# Nanobody substitutions against an Endozoicomonas Sel1 repeat protein

The surface that this nanobody covered on its target, a Sel1 repeat family protein from Endozoicomonas, was mostly helical. On one side, a helix bearing glutamates and leucines ran into a short polar loop. On the other lay the largely hydrophobic C-terminal helix and a neighbouring cluster of aromatic side chains. All structures and binding effects described here came from computation, not experiment.

Target sequence: MSLNKKCQGGILAITLLFSLSGWAADFTSLLKQAKSGDEQAMLEAGSLLITGKAKPDSAKQTLSLLEPLVAKGNVQAELMLGKAYRDGLGGVAKDTGKGFELIELAAGRQGKNAEAQYELGKSYYKGVGTDTNLIAAYMWTSLSLDDSEGDFIPAARKQKQALSEMLNSAQRSKANELVSQIKTVYLK

Starting nanobody (VHH) sequence: QVQLVESGGGLVQAGDSLRLSCAASGRTSSIRLIGWFRQAPGKERERVASIFLRLSALDYADSVKGRFTISRDNAKRTLYLQMNTLKPEDTAVYYCAALDDGFNVYWGQGTQVTVSS

Residues are numbered sequentially along each chain, without an antibody numbering scheme. At the start, the binder's CDR2 lay along the target's Glu101, Leu105 and Arg109, while CDR3 and nearby framework residues covered the C-terminal helix. Each design was built on the running best and compared with it.

## F52W and L99A

By the model's reckoning, the F52W/L99A variant was a far weaker binder than the starting design. In CDR2, Phe52 had rested on the target's Leu105, and the larger tryptophan also reached Gly108 and Tyr186. In CDR3, Leu99 had touched the target's Ile182 and Tyr186, whereas alanine kept only Tyr186. Crowding at one position or lost hydrophobic cover at the other could have been responsible, and this design could not separate them.

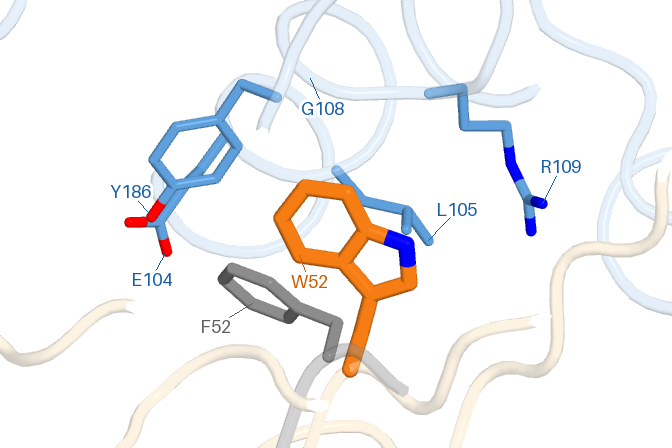
F52W near the target's Leu105, Gly108 and Tyr186, with the old side chain in gray, the new one in orange and target residues in blue. These views use one predicted model apiece and draw its polar contacts as dashes; the description keeps to bonds found in a majority of the models.

## L55H and D59L

My read on L55H with D59L: probably a large loss in affinity. Both sat in CDR2. His55 gained a hydrogen bond to the target's Glu104 but gave up leucine's contact with Leu105. Asp59 had formed a salt bridge with the target's Arg109 and a hydrogen bond to the Gln110 backbone, and leucine, which merely lay against Leu105 and Arg109, could make neither. The binder's Arg47 also lost its hold on Gln110, and Arg54 its salt bridge to Glu101. Disruption of this polar network was a plausible cause.

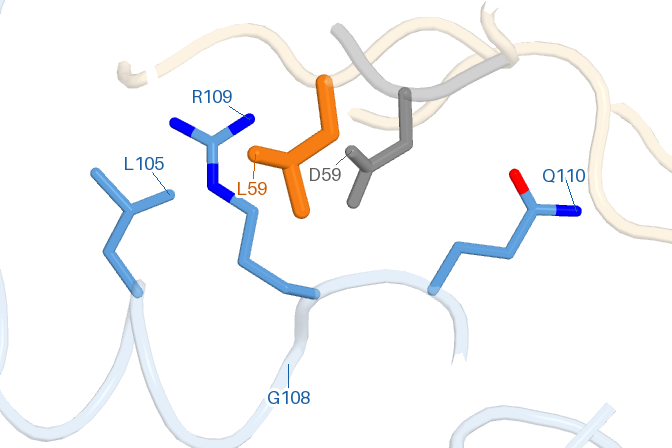
D59L beside the target's Leu105, Arg109 and Gln110.

## L33M and D59S

Binding-wise, the L33M/D59S variant was predicted to be severely impaired. Leu33 in CDR1 had leaned on the target's Tyr186, while methionine only grazed Val185. Ser59, short and uncharged, hardly reached the target's Arg109 and Gln110, and the binder's Ala61 lost its backbone hydrogen bond to Gln110. Both designs that removed Asp59 had now fared badly, suggesting that its charge mattered, although each carried another substitution.

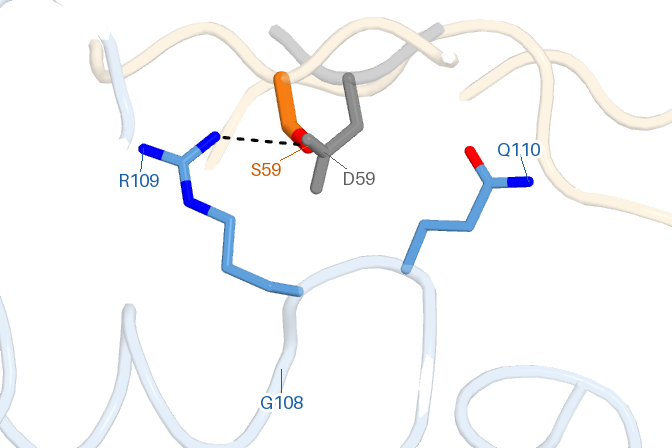
D59S beside the target's Gly108, Arg109 and Gln110.

## V105I

The interaction between the target and the V105I variant was predicted to benefit. This CDR3 position faced the target's Gln181 and Val185. Isoleucine kept both packing contacts, though valine's backbone hydrogen bond to Gln181 disappeared. In the binder's framework, Arg47 gained a hydrogen bond to the target's Tyr186 backbone and Trp107 left Thr184. Isoleucine retains valine's branching and adds a carbon, which may have filled the space against the helix better. V105I was carried forward as the running best.

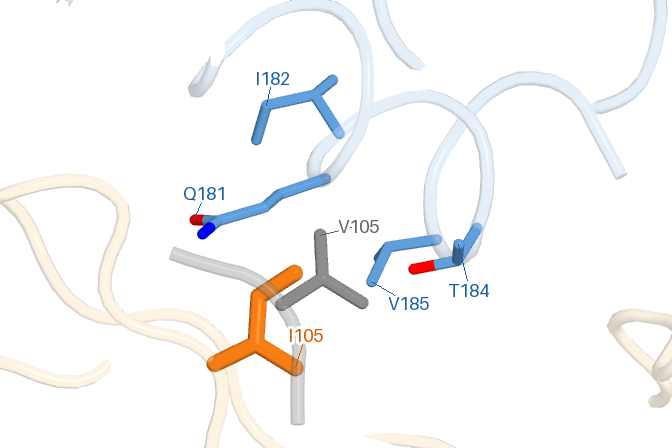
V105I against the target's Gln181, Ile182, Thr184 and Val185.

## I105M

As a variant of the running best, I105M was expected to be a weaker binder of the target. Methionine still touched the target's Val185 but no longer Gln181, and the binder's Arg47 lost its contacts with Tyr186. A flexible, unbranched chain apparently fitted this spot less well than compact isoleucine, so hydrophobicity alone seemed insufficient.

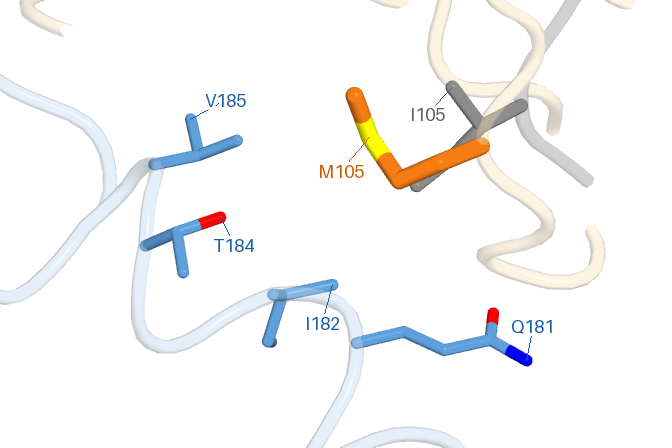
I105M near the target's Gln181 and Val185.

## A57Y, L58D and I105Y

With A57Y, L58D and I105Y engineered into the binder, the target was predicted to find it a much looser partner. Previously, Ala57 in CDR2 had sat against the target's Leu105, the Leu58 backbone had hydrogen-bonded to Arg109, and the binder's Ile105 had covered Gln181 and Val185. The variant could not be placed reliably on the target, so its contacts offered no explanation. Bulky rings replacing smaller interface residues might have clashed, but no individual substitution could be blamed.

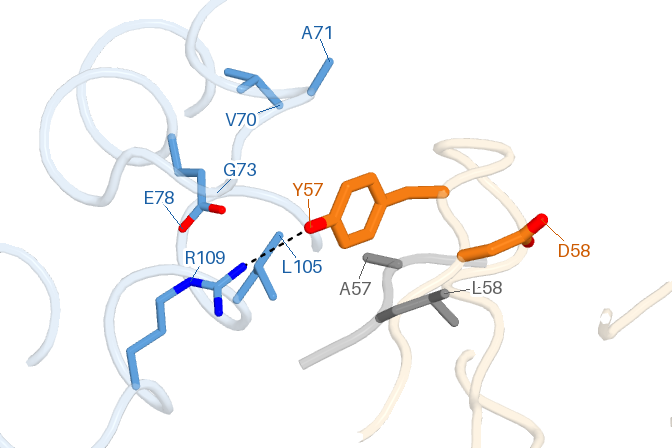
A57Y and L58D, drawn with target residues including Glu78, Leu105 and Arg109.

## I105D

By the model's reckoning, the I105D variant bound more weakly than the running best. Aspartate gave up isoleucine's packing against the target's Gln181 and Val185 and touched Tyr186 instead. The binder's nearby Phe103 also lost contact with the target's Trp140. A carboxylate is costly to bury without a partner, and it probably suited this largely nonpolar helix face poorly.

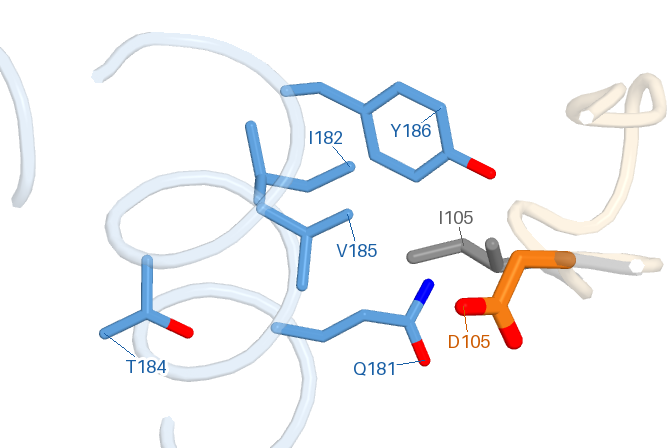
I105D near the target's Gln181, Val185 and Tyr186.

## F52W

My read on F52W alone: probably a large drop in affinity. Phe52 had covered the target's Leu105 and Gly108. Tryptophan added Glu104 and Tyr186, while the binder's Arg47 lost its packing and hydrogen bond with Tyr186. The indole may have been too large for the space, pushing Arg47 aside. This substitution was thus enough for a large predicted loss without L99A, even though the new side chain touched more of the target.

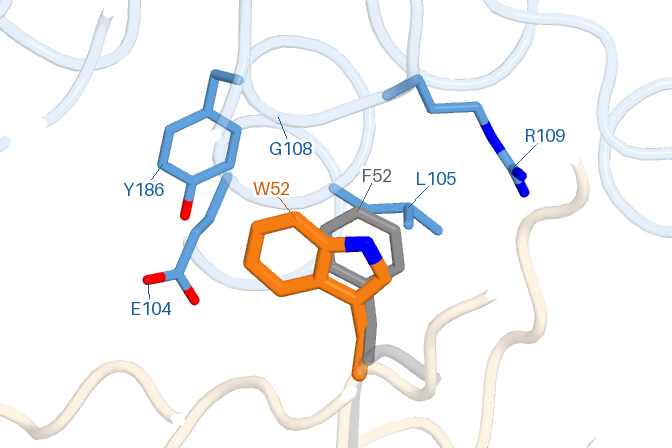
F52W among the target's Glu104, Leu105, Gly108 and Tyr186.

## L99V and F103H

Binding-wise, the L99V/F103H variant was computed to be improved. Both changes lay in CDR3. Val99 settled on the target's Val185 in place of leucine's Ile182 and Tyr186, while the binder's Ile105 picked up Ile182 and Arg47 let go of Tyr186.

Phe103 had occupied a pocket formed by the target's Tyr124, Ala136, Met139, Trp140, Leu178 and Ile182. Histidine kept Tyr124, Met139 and Trp140 and added a hydrogen bond to Trp140. A ring that could both pack and hydrogen-bond may have suited this pocket, but neither substitution was tested alone. Both entered the running best.

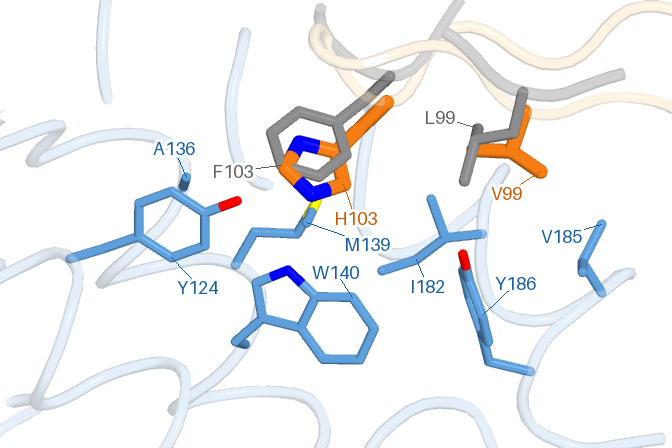
F103H and L99V with the target's Tyr124, Met139, Trp140, Ile182 and Val185.

## F52Y and L58W

The modelled interaction between the target and the F52Y/L58W variant suffered. Tyr52 kept phenylalanine's contacts with the target's Leu105 and Gly108 and reached Glu104, though without a hydrogen bond. Trp58 made the same backbone hydrogen bond to Arg109 as leucine had. The contacts did not explain the loss, although it was consistent with position 52 disfavouring rings larger than phenylalanine.

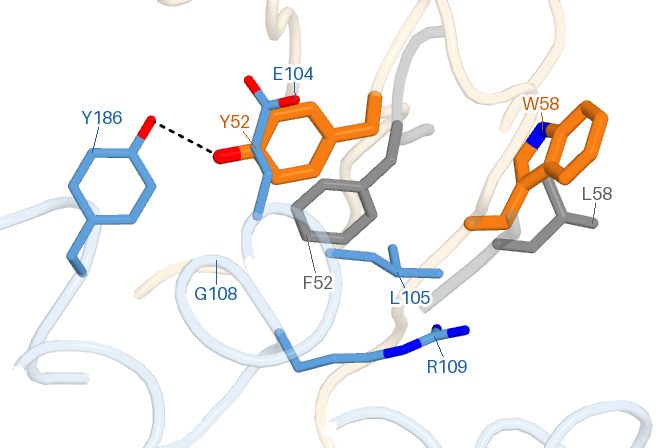
F52Y and L58W, drawn with the target's Glu104, Leu105, Gly108 and Arg109.

## R54K, L55Y and D59E

As a variant of the running best, R54K/L55Y/D59E was predicted to bind the target less well. Arg54 had only brushed the target's Glu101, and lysine likewise brushed Glu104. Tyr55 exchanged leucine's contact with Leu102 for packing and a hydrogen bond with Glu104. Glu59 preserved the Arg109 salt bridge and the bond to the Gln110 backbone, yet the binder's Ala57 left Leu105 and Leu58 lost its bond to Arg109. The larger side chains may have lifted CDR2, outweighing new contacts elsewhere, such as a hydrogen bond from the binder's Asn104 to the target's Lys174.

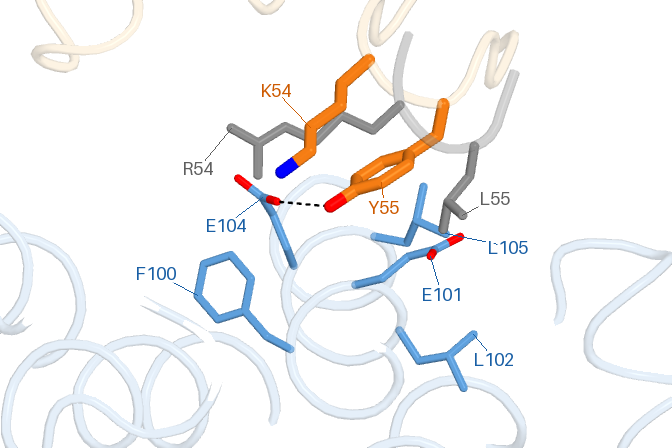
L55Y and R54K beside the target's Glu101, Leu102, Glu104 and Leu105.

## G102D

With G102D engineered into the binder, the target was expected to find it an essentially unchanged partner. Glycine and aspartate at this CDR3 position both made only glancing contact with the target's Leu178, so the new charge probably stayed in solvent. The binder's Leu55 lost contact with the target's Leu102, with little apparent consequence. The running best kept glycine.

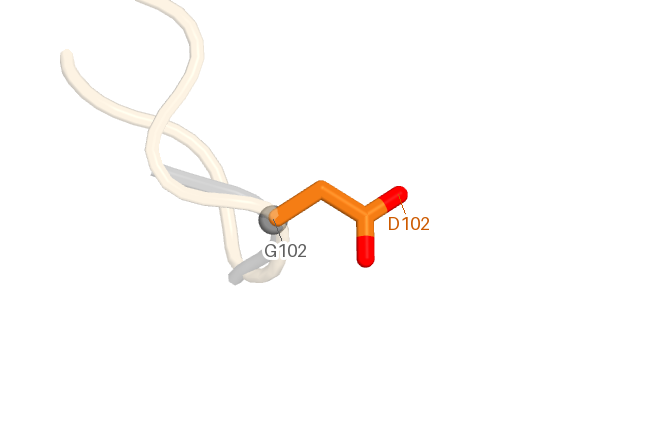
G102D, with no target residue close enough to be drawn.

## S30T, F52H and L53V

By the model's reckoning, the S30T/F52H/L53V variant was a stronger binder than the running best. Position 30 in CDR1 and position 53 in CDR2 had no consistent target contact before or after. His52 kept the target's Leu105, left Gly108, and packed against Glu101 and Glu104, hydrogen-bonding to the latter. Elsewhere in the binder, Arg32 gained a salt bridge to Glu101, His103 reached Ile182, and Glu44 lost its salt bridge to Lys188.

A small polar ring plausibly suited a spot where leucine bordered glutamates, but indirect effects from the other substitutions could not be excluded. All three were carried forward.

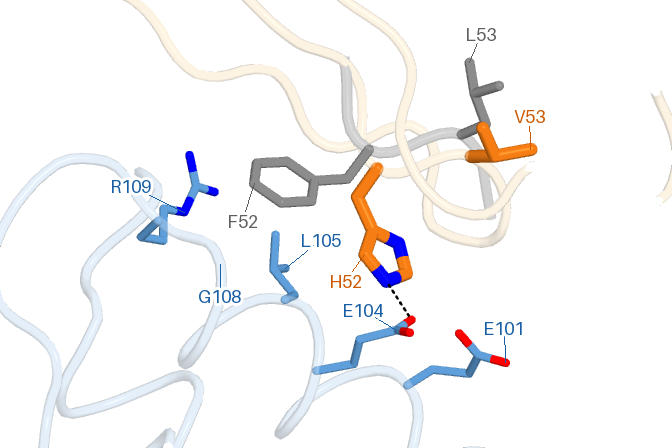
F52H and L53V, drawn with the target's Glu101, Glu104 and Leu105.

## H52F, H103F and I105V

My read on the reversions H52F, H103F and I105V: probably a loss in affinity. Phe52 lay against the target's Leu105, Gly108 and Arg109 and could not make histidine's hydrogen bond to Glu104. Phe103 lost the bond to Trp140, along with contact with Tyr124 and Ile182. The binder's Val105 kept isoleucine's packing partners and regained its backbone bond to Gln181. Salt bridges also shifted, with the binder's Glu44 and Arg54 gaining Lys188 and Glu104, respectively, and Arg32 losing Glu101. The result supported the replaced residues as a group without apportioning credit.

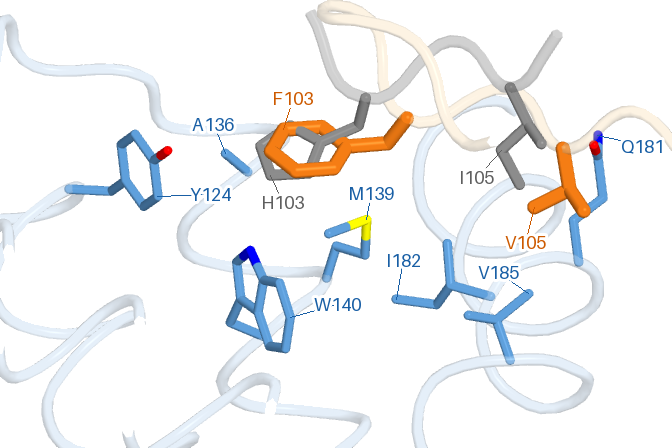
H103F and I105V with the target's Tyr124, Trp140, Gln181 and Val185.

## L55S

Binding-wise, the L55S variant was predicted to be impaired. Leu55 had spanned the target's Glu101, Leu102 and Leu105, whereas serine scarcely reached Leu105. The binder's His52 lost its hold on Glu104, and Arg32 its salt bridge to Glu101. New framework contacts from Arg45 and Arg47 did not compensate. Leucine probably both covered the hydrophobic patch and steadied neighbouring polar contacts.

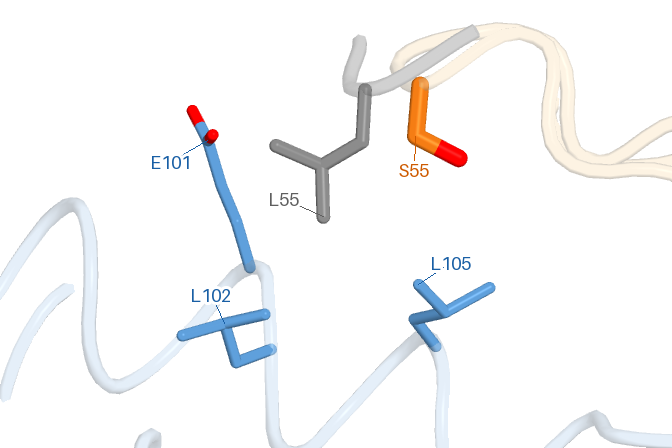
L55S beside the target's Glu101, Leu102 and Leu105.

## The final design

The overall best carried S30T, F52H, L53V, L99V, F103H and V105I. It was predicted to bind far better than the starting nanobody, with a confidently modelled interface.

Final sequence: QVQLVESGGGLVQAGDSLRLSCAASGRTSTIRLIGWFRQAPGKERERVASIHVRLSALDYADSVKGRFTISRDNAKRTLYLQMNTLKPEDTAVYYCAAVDDGHNIYWGQGTQVTVSS

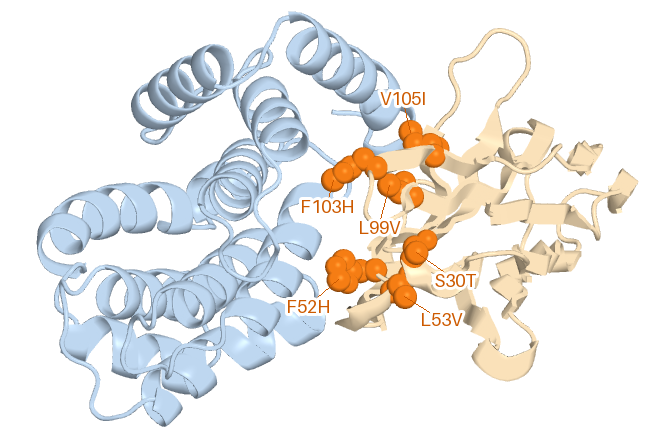
The final complex, with the target in pale blue, the binder in pale orange and side chains that differ from the start as orange spheres.

## What the predictions favoured

Along the target's Glu101 to Leu105 stretch, the predictions favoured leucine at binder position 55 and a compact ring at 52, where histidine could also bond to Glu104. The binder's Arg32 and Arg54 paired with the glutamates, and Ala57 lay against Leu105. At the Arg109 and Gln110 loop, every design replacing Asp59 fared worse, though none changed it alone.

Against the C-terminal helix, the preferred binder residues were branched and hydrophobic: Ile105, supported by single substitutions, together with Val99 and the retained Leu33. His103 offered a ring and a hydrogen bond in the target's Trp140 pocket, although its gain was shared with Val99.

The clearest things to avoid in the binder were tryptophan at 52, serine at 55, and methionine or aspartate at 105. Removing the charge at 59 or adding bulk along CDR2 also looked unfavourable, on the less direct evidence of combined substitutions.